# Side-chain swaps in a minibinder against RuvC

The target is the crossover junction endodeoxyribonuclease RuvC from Spirochaetota.

Target sequence: MCVIGIDPGIGSIGYAVISKKPSICLLASGTIKTAARAPLAERLFDLSEKLSAVIENYNIDAAAIEKLFFTKNVKTAIDVSHARGVIMLEFARRQIEIFEYTPLQIKMALTGYGQAEKRQVKIMVMRMLGMKKPLTPDDTADAAACALCHSGASSVLIKLQKLHGSTAYPAIKN

Starting binder sequence: MTEEEIDEAAKKLLDAFKAEMAGEEPEGMEEVYEIAKKMTPEEKRERMRRFLEGIEEDEEEEEKQ

Folding the sequences together gives this model.
């Protein structure tokens, strides 16, 4: 079973491919950049081709995509939305089921703590993947965190969170 | 719960997580879960904060070696 995590960031899309069997491990990670000066359609085509090449190297069973929290920068939000649409289409045409997670859901799944710092999430990613050093660059680590969130990498943390239900963390909304 | 009880809960969780990541069977999980059921939301957040602090301390020690 392979899960691909996606961090559809600004002009750079992080990805991480994680296998659960026989144990959780990182199969691949990297970034896909969209060229800011090319016409939009060419950028989206380039993204589509590069993502397709990544997907085709693995038997992907599920895609875990981070939900973006849009701010006041309209151009940035529009650019990310275009890329996100292409990404979702590439999975949909292959009948790969898409699961979306908020940054808070990812933090909670990886750390059990909604106020966890990015540094703490990265350390948990490293530990869950059995790595000796944190995964870099940051957008690949964020993509891996999303895939680990979907995969349920720690039974200890999963069961602990299930015992609390949605009301166990009153400051947290899904 | 007292500060000492929260510290102990965080340490037990840390030990269980480390065992799991090492491919070993975590011990004392029934107690960890029973304590978790009794915690207030604020106590749960504090336990997790201390758990993560313990993870960071272990990581810093490993990098020095």
């Amino acid at each position: 079973m392979c899960v691909i995590g996606i961090d559809p960031g600004i002009g750079s899309i992080g990805y991480a491919v994680i296998s659960k069997k026989p144990s959780i491990c990182l199969l691949a990670s990297g970034t896909i950049k969209t060229a800011a000066r090319a016409p939009l359609a060419e950028r989206l085509f380039d993204l589509s081709e590069k993502l397709s090449a990544v997907i085709e190297n693995y038997n992907i069973d599920a895609a875990a995509i981070e939900k973006l929290f849009f701010t006041k920068n309209v151009k940035t939000a529009i650019d990310v939305s275009h890329a996100r649409g292409v990404i979702m289409l590439e999975f949909a045409r292959r009948q790969i089921e898409i699961f979306e997670y908020t940054p808070l859901q990812i933090k909670m799944a990886l750390t059990g703590y909604g106020q966890a710092e990015k540094r703490q999430v990265k350390i948990m990613v490293m530990r869950m993947l059995g790595m000796k050093k944190p995964l870099t660059p940051d957008d690949t680590a964020d993509a891996a965190a999303c895939a680990l969130c979907h995969s349920g990498a720690s039974s200890v943390l999963i069961k602990l969170q299930k015992l609390h239900g949605s009301t166990a963390y009153p400051a947290i909304k899904n | 719960m007292t500060e000492e009880e929260i510290d102990e809960a965080a340490k037990k969780l840390l030990d269980a997580f480390k065992a799991e990541m090492a491919g070993e069977e975590p011990e004392g999980m029934e107690e960890v879960y029973e304590i978790a059921k009794k915690m207030t939301p604020e106590e749960k957040r504090e336990r997790m904060r201390r758990f993560l602090e313990g993870i960071e301390e272990d990581e810093e020690e490993e990098e020095k070696q």

All structures and effects of sequence changes described here come from prediction, and none has been measured.

## Step 1: R45Y+F51V

The starting design is the first template, and R45Y+F51V is predicted to be severely damaging to it. In binder helix 3, Arg45 only grazes target Tyr113, whereas Phe51 rests against target Met124 and Leu157. Valine may be too small to cover that greasy patch, though neither swap is tested alone.

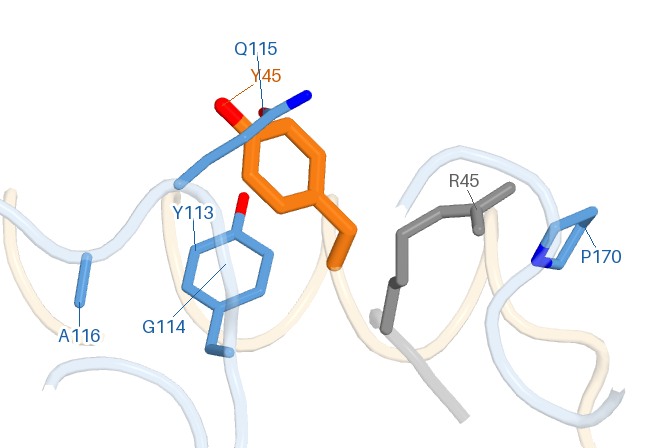
R45Y near target Tyr113 and Gln115, with the old side chain gray, the new one orange and target residues blue. Each close-up shows one of several predicted models, with close polar atoms joined by dashes; some don't hold up in repeat predictions, and the text doesn't count them.

## Step 2: L13A+F17Q

This pair is predicted to diminish binding sharply. In the template's helix 1, Leu13 meets target Leu160, and Phe17 spreads across target Met124, Arg127, Met128, Ser154 and Leu157. Shortening one and making the other polar probably removes nonpolar packing, leaving no reliably placed complex.

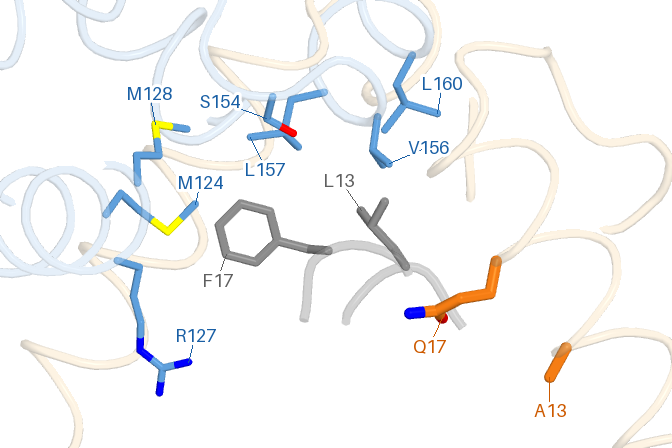
L13A+F17Q beside target Met124, Met128, Leu157 and Leu160.

## Step 3: E56H

E56H is computed to be highly unfavorable. Binder Glu56, in helix 3, forms a salt bridge with target Arg119 and touches Gln120. Histidine carries no negative charge, so losing that ion pair is the likely cause.

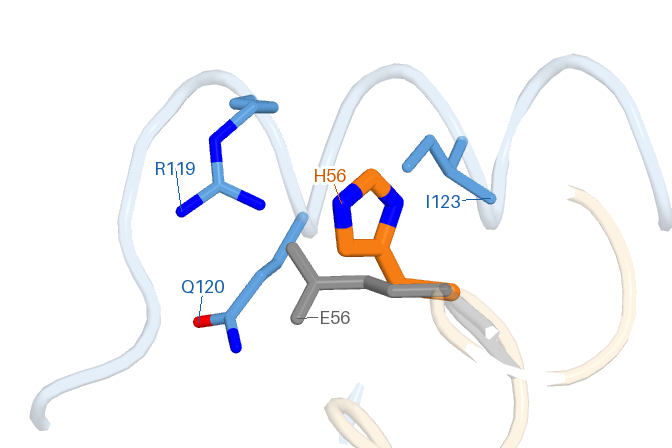
E56H with target Arg119, Gln120 and Ile123.

## Step 4: M48R

A large drop in binding is predicted for M48R. Met48 of binder helix 3 lies against target Gly112 and Tyr113. Arginine brings a charged tip that may be costly to shield from water there.

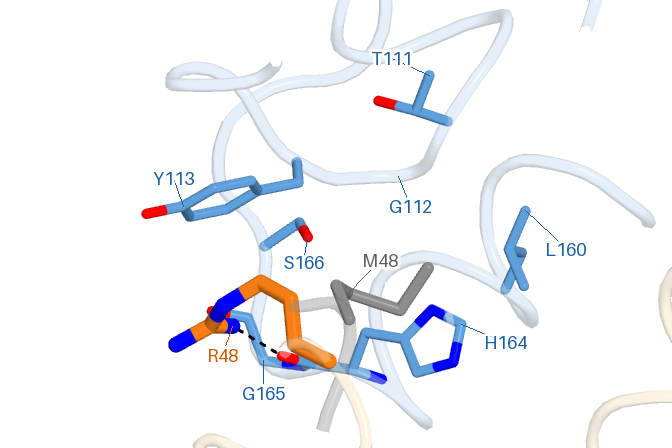
M48R near target Gly112, Tyr113 and His164.

## Step 5: M21Y+L52I

Together these swaps are predicted to be very damaging. Binder Met21 touches target Met128 and Ser154, while binder Leu52 nestles among target Thr111, Tyr113, Gln120 and Met124. Either a rigid ring at 21 or branching near the backbone at 52 could spoil the fit.

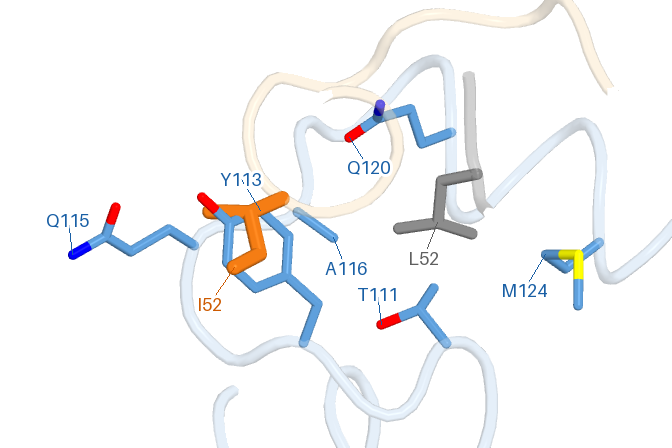
L52I among target Thr111, Tyr113, Gln120 and Met124.

## Step 6: E20V

E20V is predicted to diminish binding greatly. From helix 1, binder Glu20 hydrogen-bonds to target Ser154 and the backbone of Ser155, and leans on Val156. Valine's side chain cannot make hydrogen bonds, which suggests that this polar anchor matters.

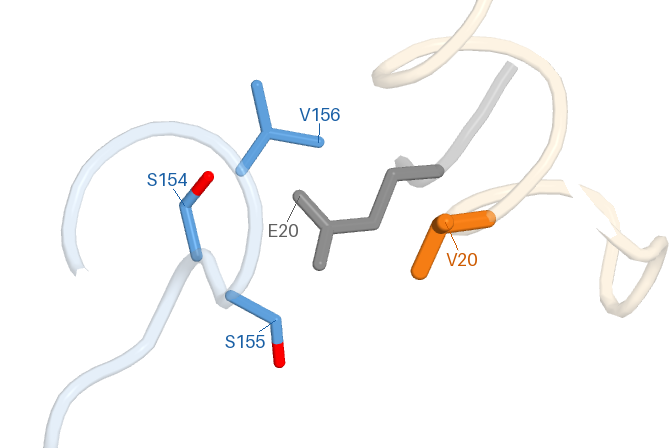
E20V beside target Ser154, Ser155 and Val156.

## Step 7: L13D+Y33L

The combination is computed to be strongly unfavorable. Binder Tyr33, in helix 2, covers target Lys159, Leu160 and Leu163, and leucine offers less surface. Aspartate at 13 would also put a charge beside target Leu160, so either swap could be responsible.

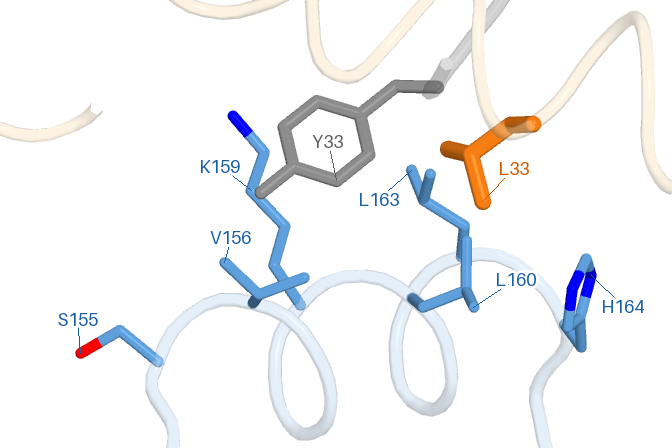
Y33L facing target Lys159, Leu160 and Leu163.

## Step 8: Y33Q+P41M

This pair, too, is predicted to be severely damaging. Binder Pro41, in helix 3, has no lasting contact with the target. Trading the Tyr33 ring for a polar amide is the more obvious suspect, although removing proline could alter the binder's own shape.

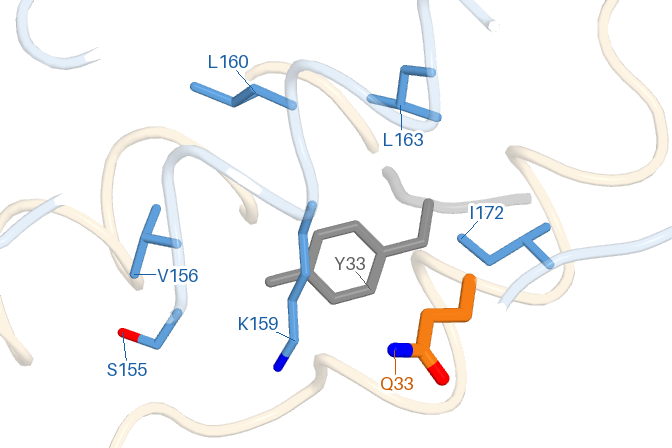
Y33Q near target Lys159, Leu160 and Leu163.

## Step 9: I55G+E63L

Predicted binding falls steeply with I55G+E63L. In binder helix 3, Ile55 touches target Met124, while Glu63 has no steady partner. Glycine removes the contacting side chain and tends to loosen helices, a plausible but unisolated cause.

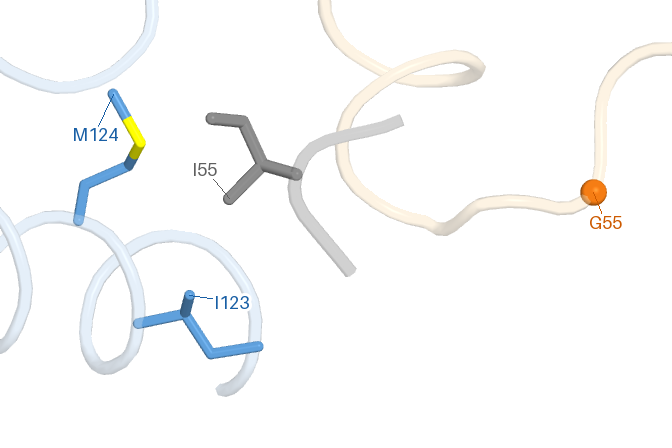
I55G opposite target Ile123 and Met124.

## Step 10: Y33R

On its own, Y33R is computed to be highly unfavorable. Arginine would replace the ring over target Leu160 and Leu163 and bring positive charge near target Lys159. Along with the leucine and glutamine variants, this points to a need for a broad aromatic face.

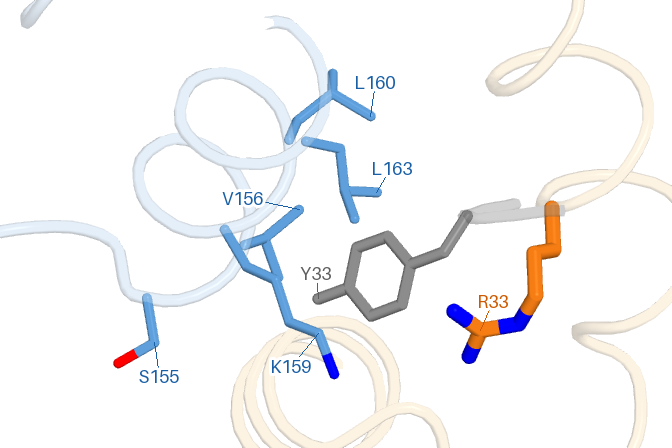
Y33R against target Lys159, Leu160 and Leu163.

## Step 11: L52K

L52K is predicted to be very damaging, and the complex no longer takes a dependable arrangement. The space that binder Leu52 fills between target Tyr113 and Met124 probably suits a compact hydrocarbon much better than a long, charged lysine.

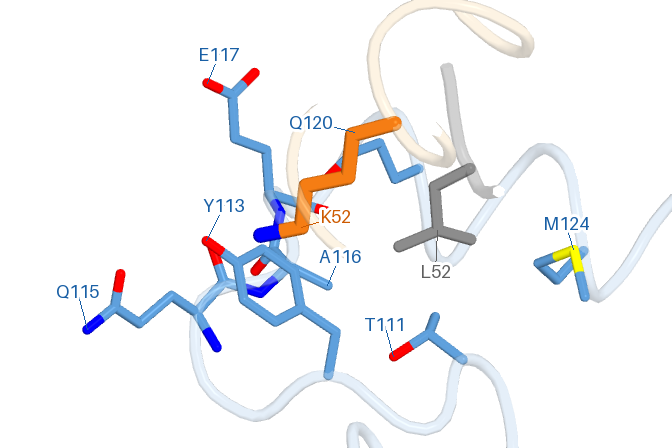
L52K among target Thr111, Tyr113, Gln120 and Met124.

## Step 12: E53K+I55V

This pair is predicted to boost binding, and the variant becomes the template. Binder Val55 keeps the contact that isoleucine makes with target Met124, and position 53 has no steady target partner before or after. Elsewhere, binder Pro26 reaches target Val156, and binder Glu56 reaches target Ile123. The binder may seat more snugly, but neither swap can be credited alone.

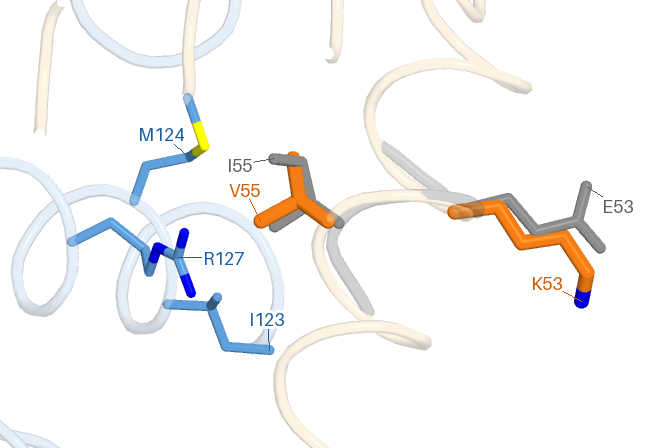
E53K+I55V with target Ile123, Met124 and Arg127.

## Step 13: E20Y+M21L

On the new template, E20Y+M21L is computed to be strongly unfavorable. Tyrosine removes the binder carboxylate that hydrogen-bonds to target Ser154 and Ser155, echoing E20V. Leucine at 21 may also fit less well than methionine against target Met128.

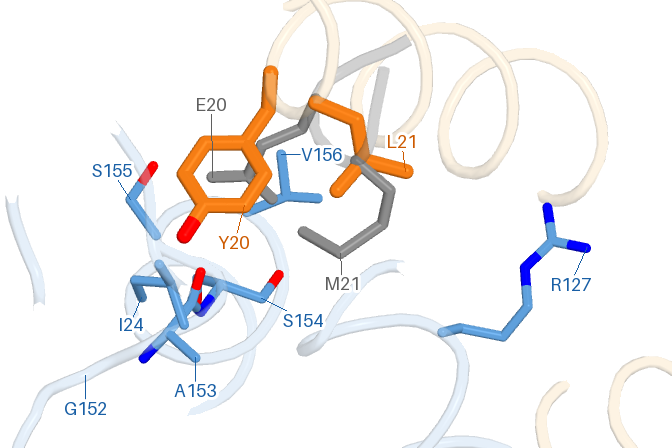
E20Y+M21L near target Ser154, Ser155 and Val156.

## Step 14: M21F+Y33K

These swaps are predicted to diminish binding drastically. Lysine at binder position 33 resembles the earlier arginine, placing like charge near target Lys159. That could account for the result, so the effect of a phenyl ring at 21, beside target Met128, remains unresolved.

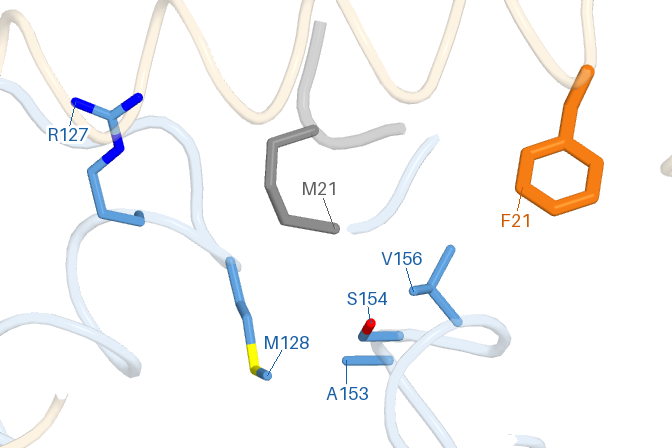
M21F beside target Arg127, Met128 and Ser154.

## Step 15: E59Y

E59Y is predicted to be advantageous and joins the template. Binder Glu59, in helix 3, touches target Met126 and forms a salt bridge with Arg127. Tyrosine gives up the bridge but lies across target Ile123, Met126 and Pro134, and this wider nonpolar contact probably outweighs the loss. Binder Glu20 also shifts, exchanging a hydrogen bond to target Ser155 for one to the Val156 backbone.

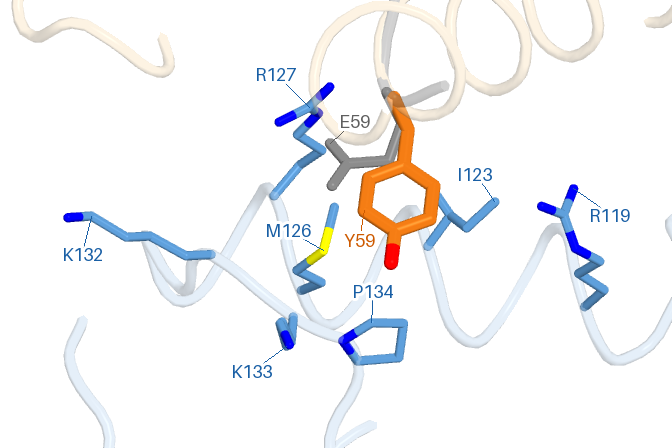
E59Y with target Ile123, Met126, Arg127 and Pro134.

## Step 16: M48Y

M48Y is predicted to be tolerated, with no clear gain, so the template keeps methionine. Binder Tyr48 retains target Gly112 and trades Tyr113 for His164. Elsewhere, binder Phe17 gains target Met128, while binder Glu20 loses its bond to the target's Val156 backbone. Compared with M48R, this suggests that the site accepts bulk more readily than positive charge.

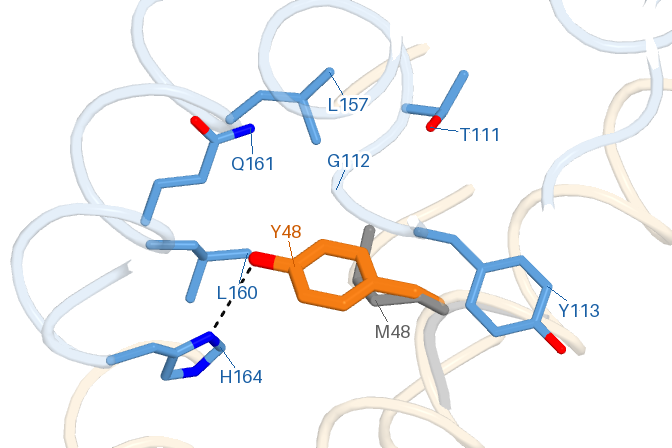
M48Y near target Gly112, Tyr113 and His164.

## Step 17: L13Q

L13Q is computed to be unfavorable and is set aside. Binder Gln13 still touches target Leu160, but an amide is presumably a poorer partner for it than leucine. Some contacts appear elsewhere, while binder Ala16, Arg47 and Met48 lose target Val156, Leu160 and Tyr113, respectively.

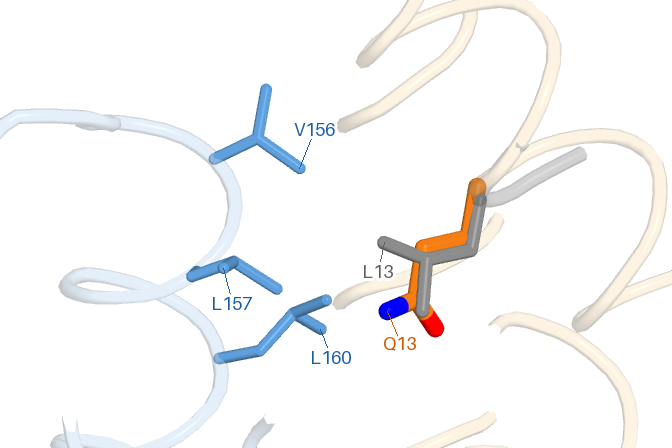
L13Q facing target Val156, Leu157 and Leu160.

## Step 18: A16R+L52F

The double swap is predicted to be severely damaging. Binder Ala16, in helix 1, sits against target Val156, and binder Leu52 fits among target Thr111, Tyr113 and Met124. Both replacements are larger, so crowding at either site is plausible.

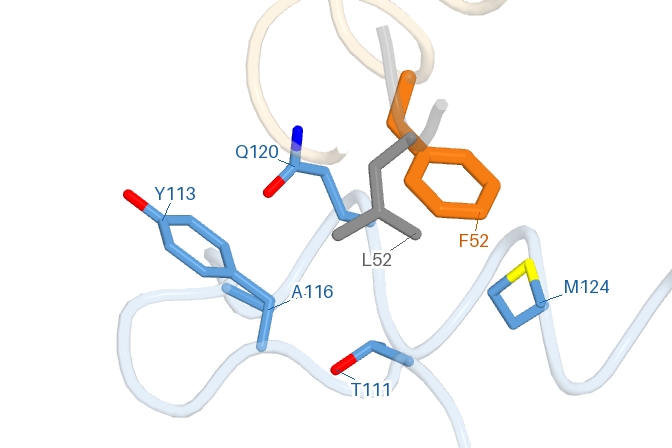
L52F among target Thr111, Tyr113 and Met124.

## Step 19: A36G

A36G is predicted to leave binding essentially unchanged, and the template keeps alanine. Ala36, in binder helix 2, only brushes target Leu160 and Leu163. Glycine loses that faint contact, which apparently contributes little.

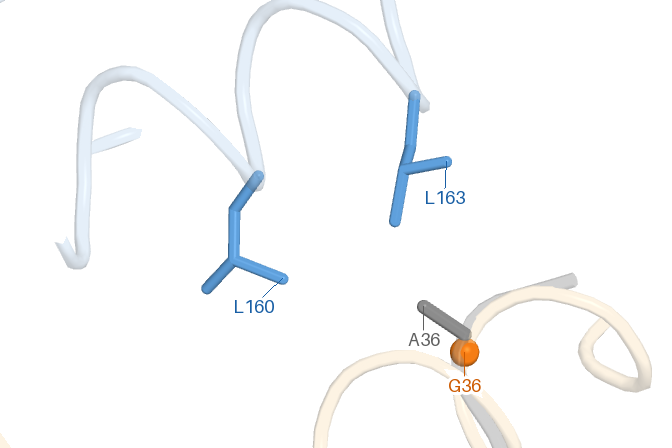
A36G near target Leu160 and Leu163.

## The resulting design

The best design carries E53K+I55V+E59Y. It is predicted to bind far better than the starting design, with a confidently modelled interface.

Final binder sequence: MTEEEIDEAAKKLLDAFKAEMAGEEPEGMEEVYEIAKKMTPEEKRERMRRFLKGVEEDYEEEEKQ

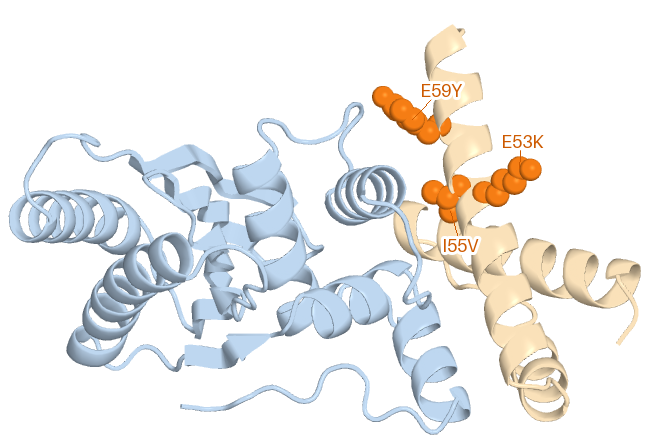
The whole final complex, with the target pale blue, the binder pale orange and side chains that differ from the start as orange spheres.

## What this target wants from a binder

The predictions favor nonpolar cover for two stretches of the target. Along Val156 to Leu163, the binder supplies Leu13, a small Ala16 and an aromatic Tyr33. Around Tyr113 and Met124, it supplies Phe17, Phe51, Leu52, a compact Val55, and methionine or tyrosine at 48. Tyr59 extends the cover to target Ile123, Met126 and Pro134. Support for binder positions 16, 17, 51 and 55, and for keeping Met21, comes only from paired swaps and modelled contacts.

The predictions also favor glutamate at binder position 20, for hydrogen bonds around target Ser154 and Ser155, and at 56, opposite target Arg119. Salt bridges are not all equally valuable, since the one at binder position 59 is profitably exchanged for aromatic packing. The changes to avoid, by these predictions, are positive charge at binder positions 33, 48 and 52, a polar side chain at 13, and loss of the carboxylate at 20 or 56.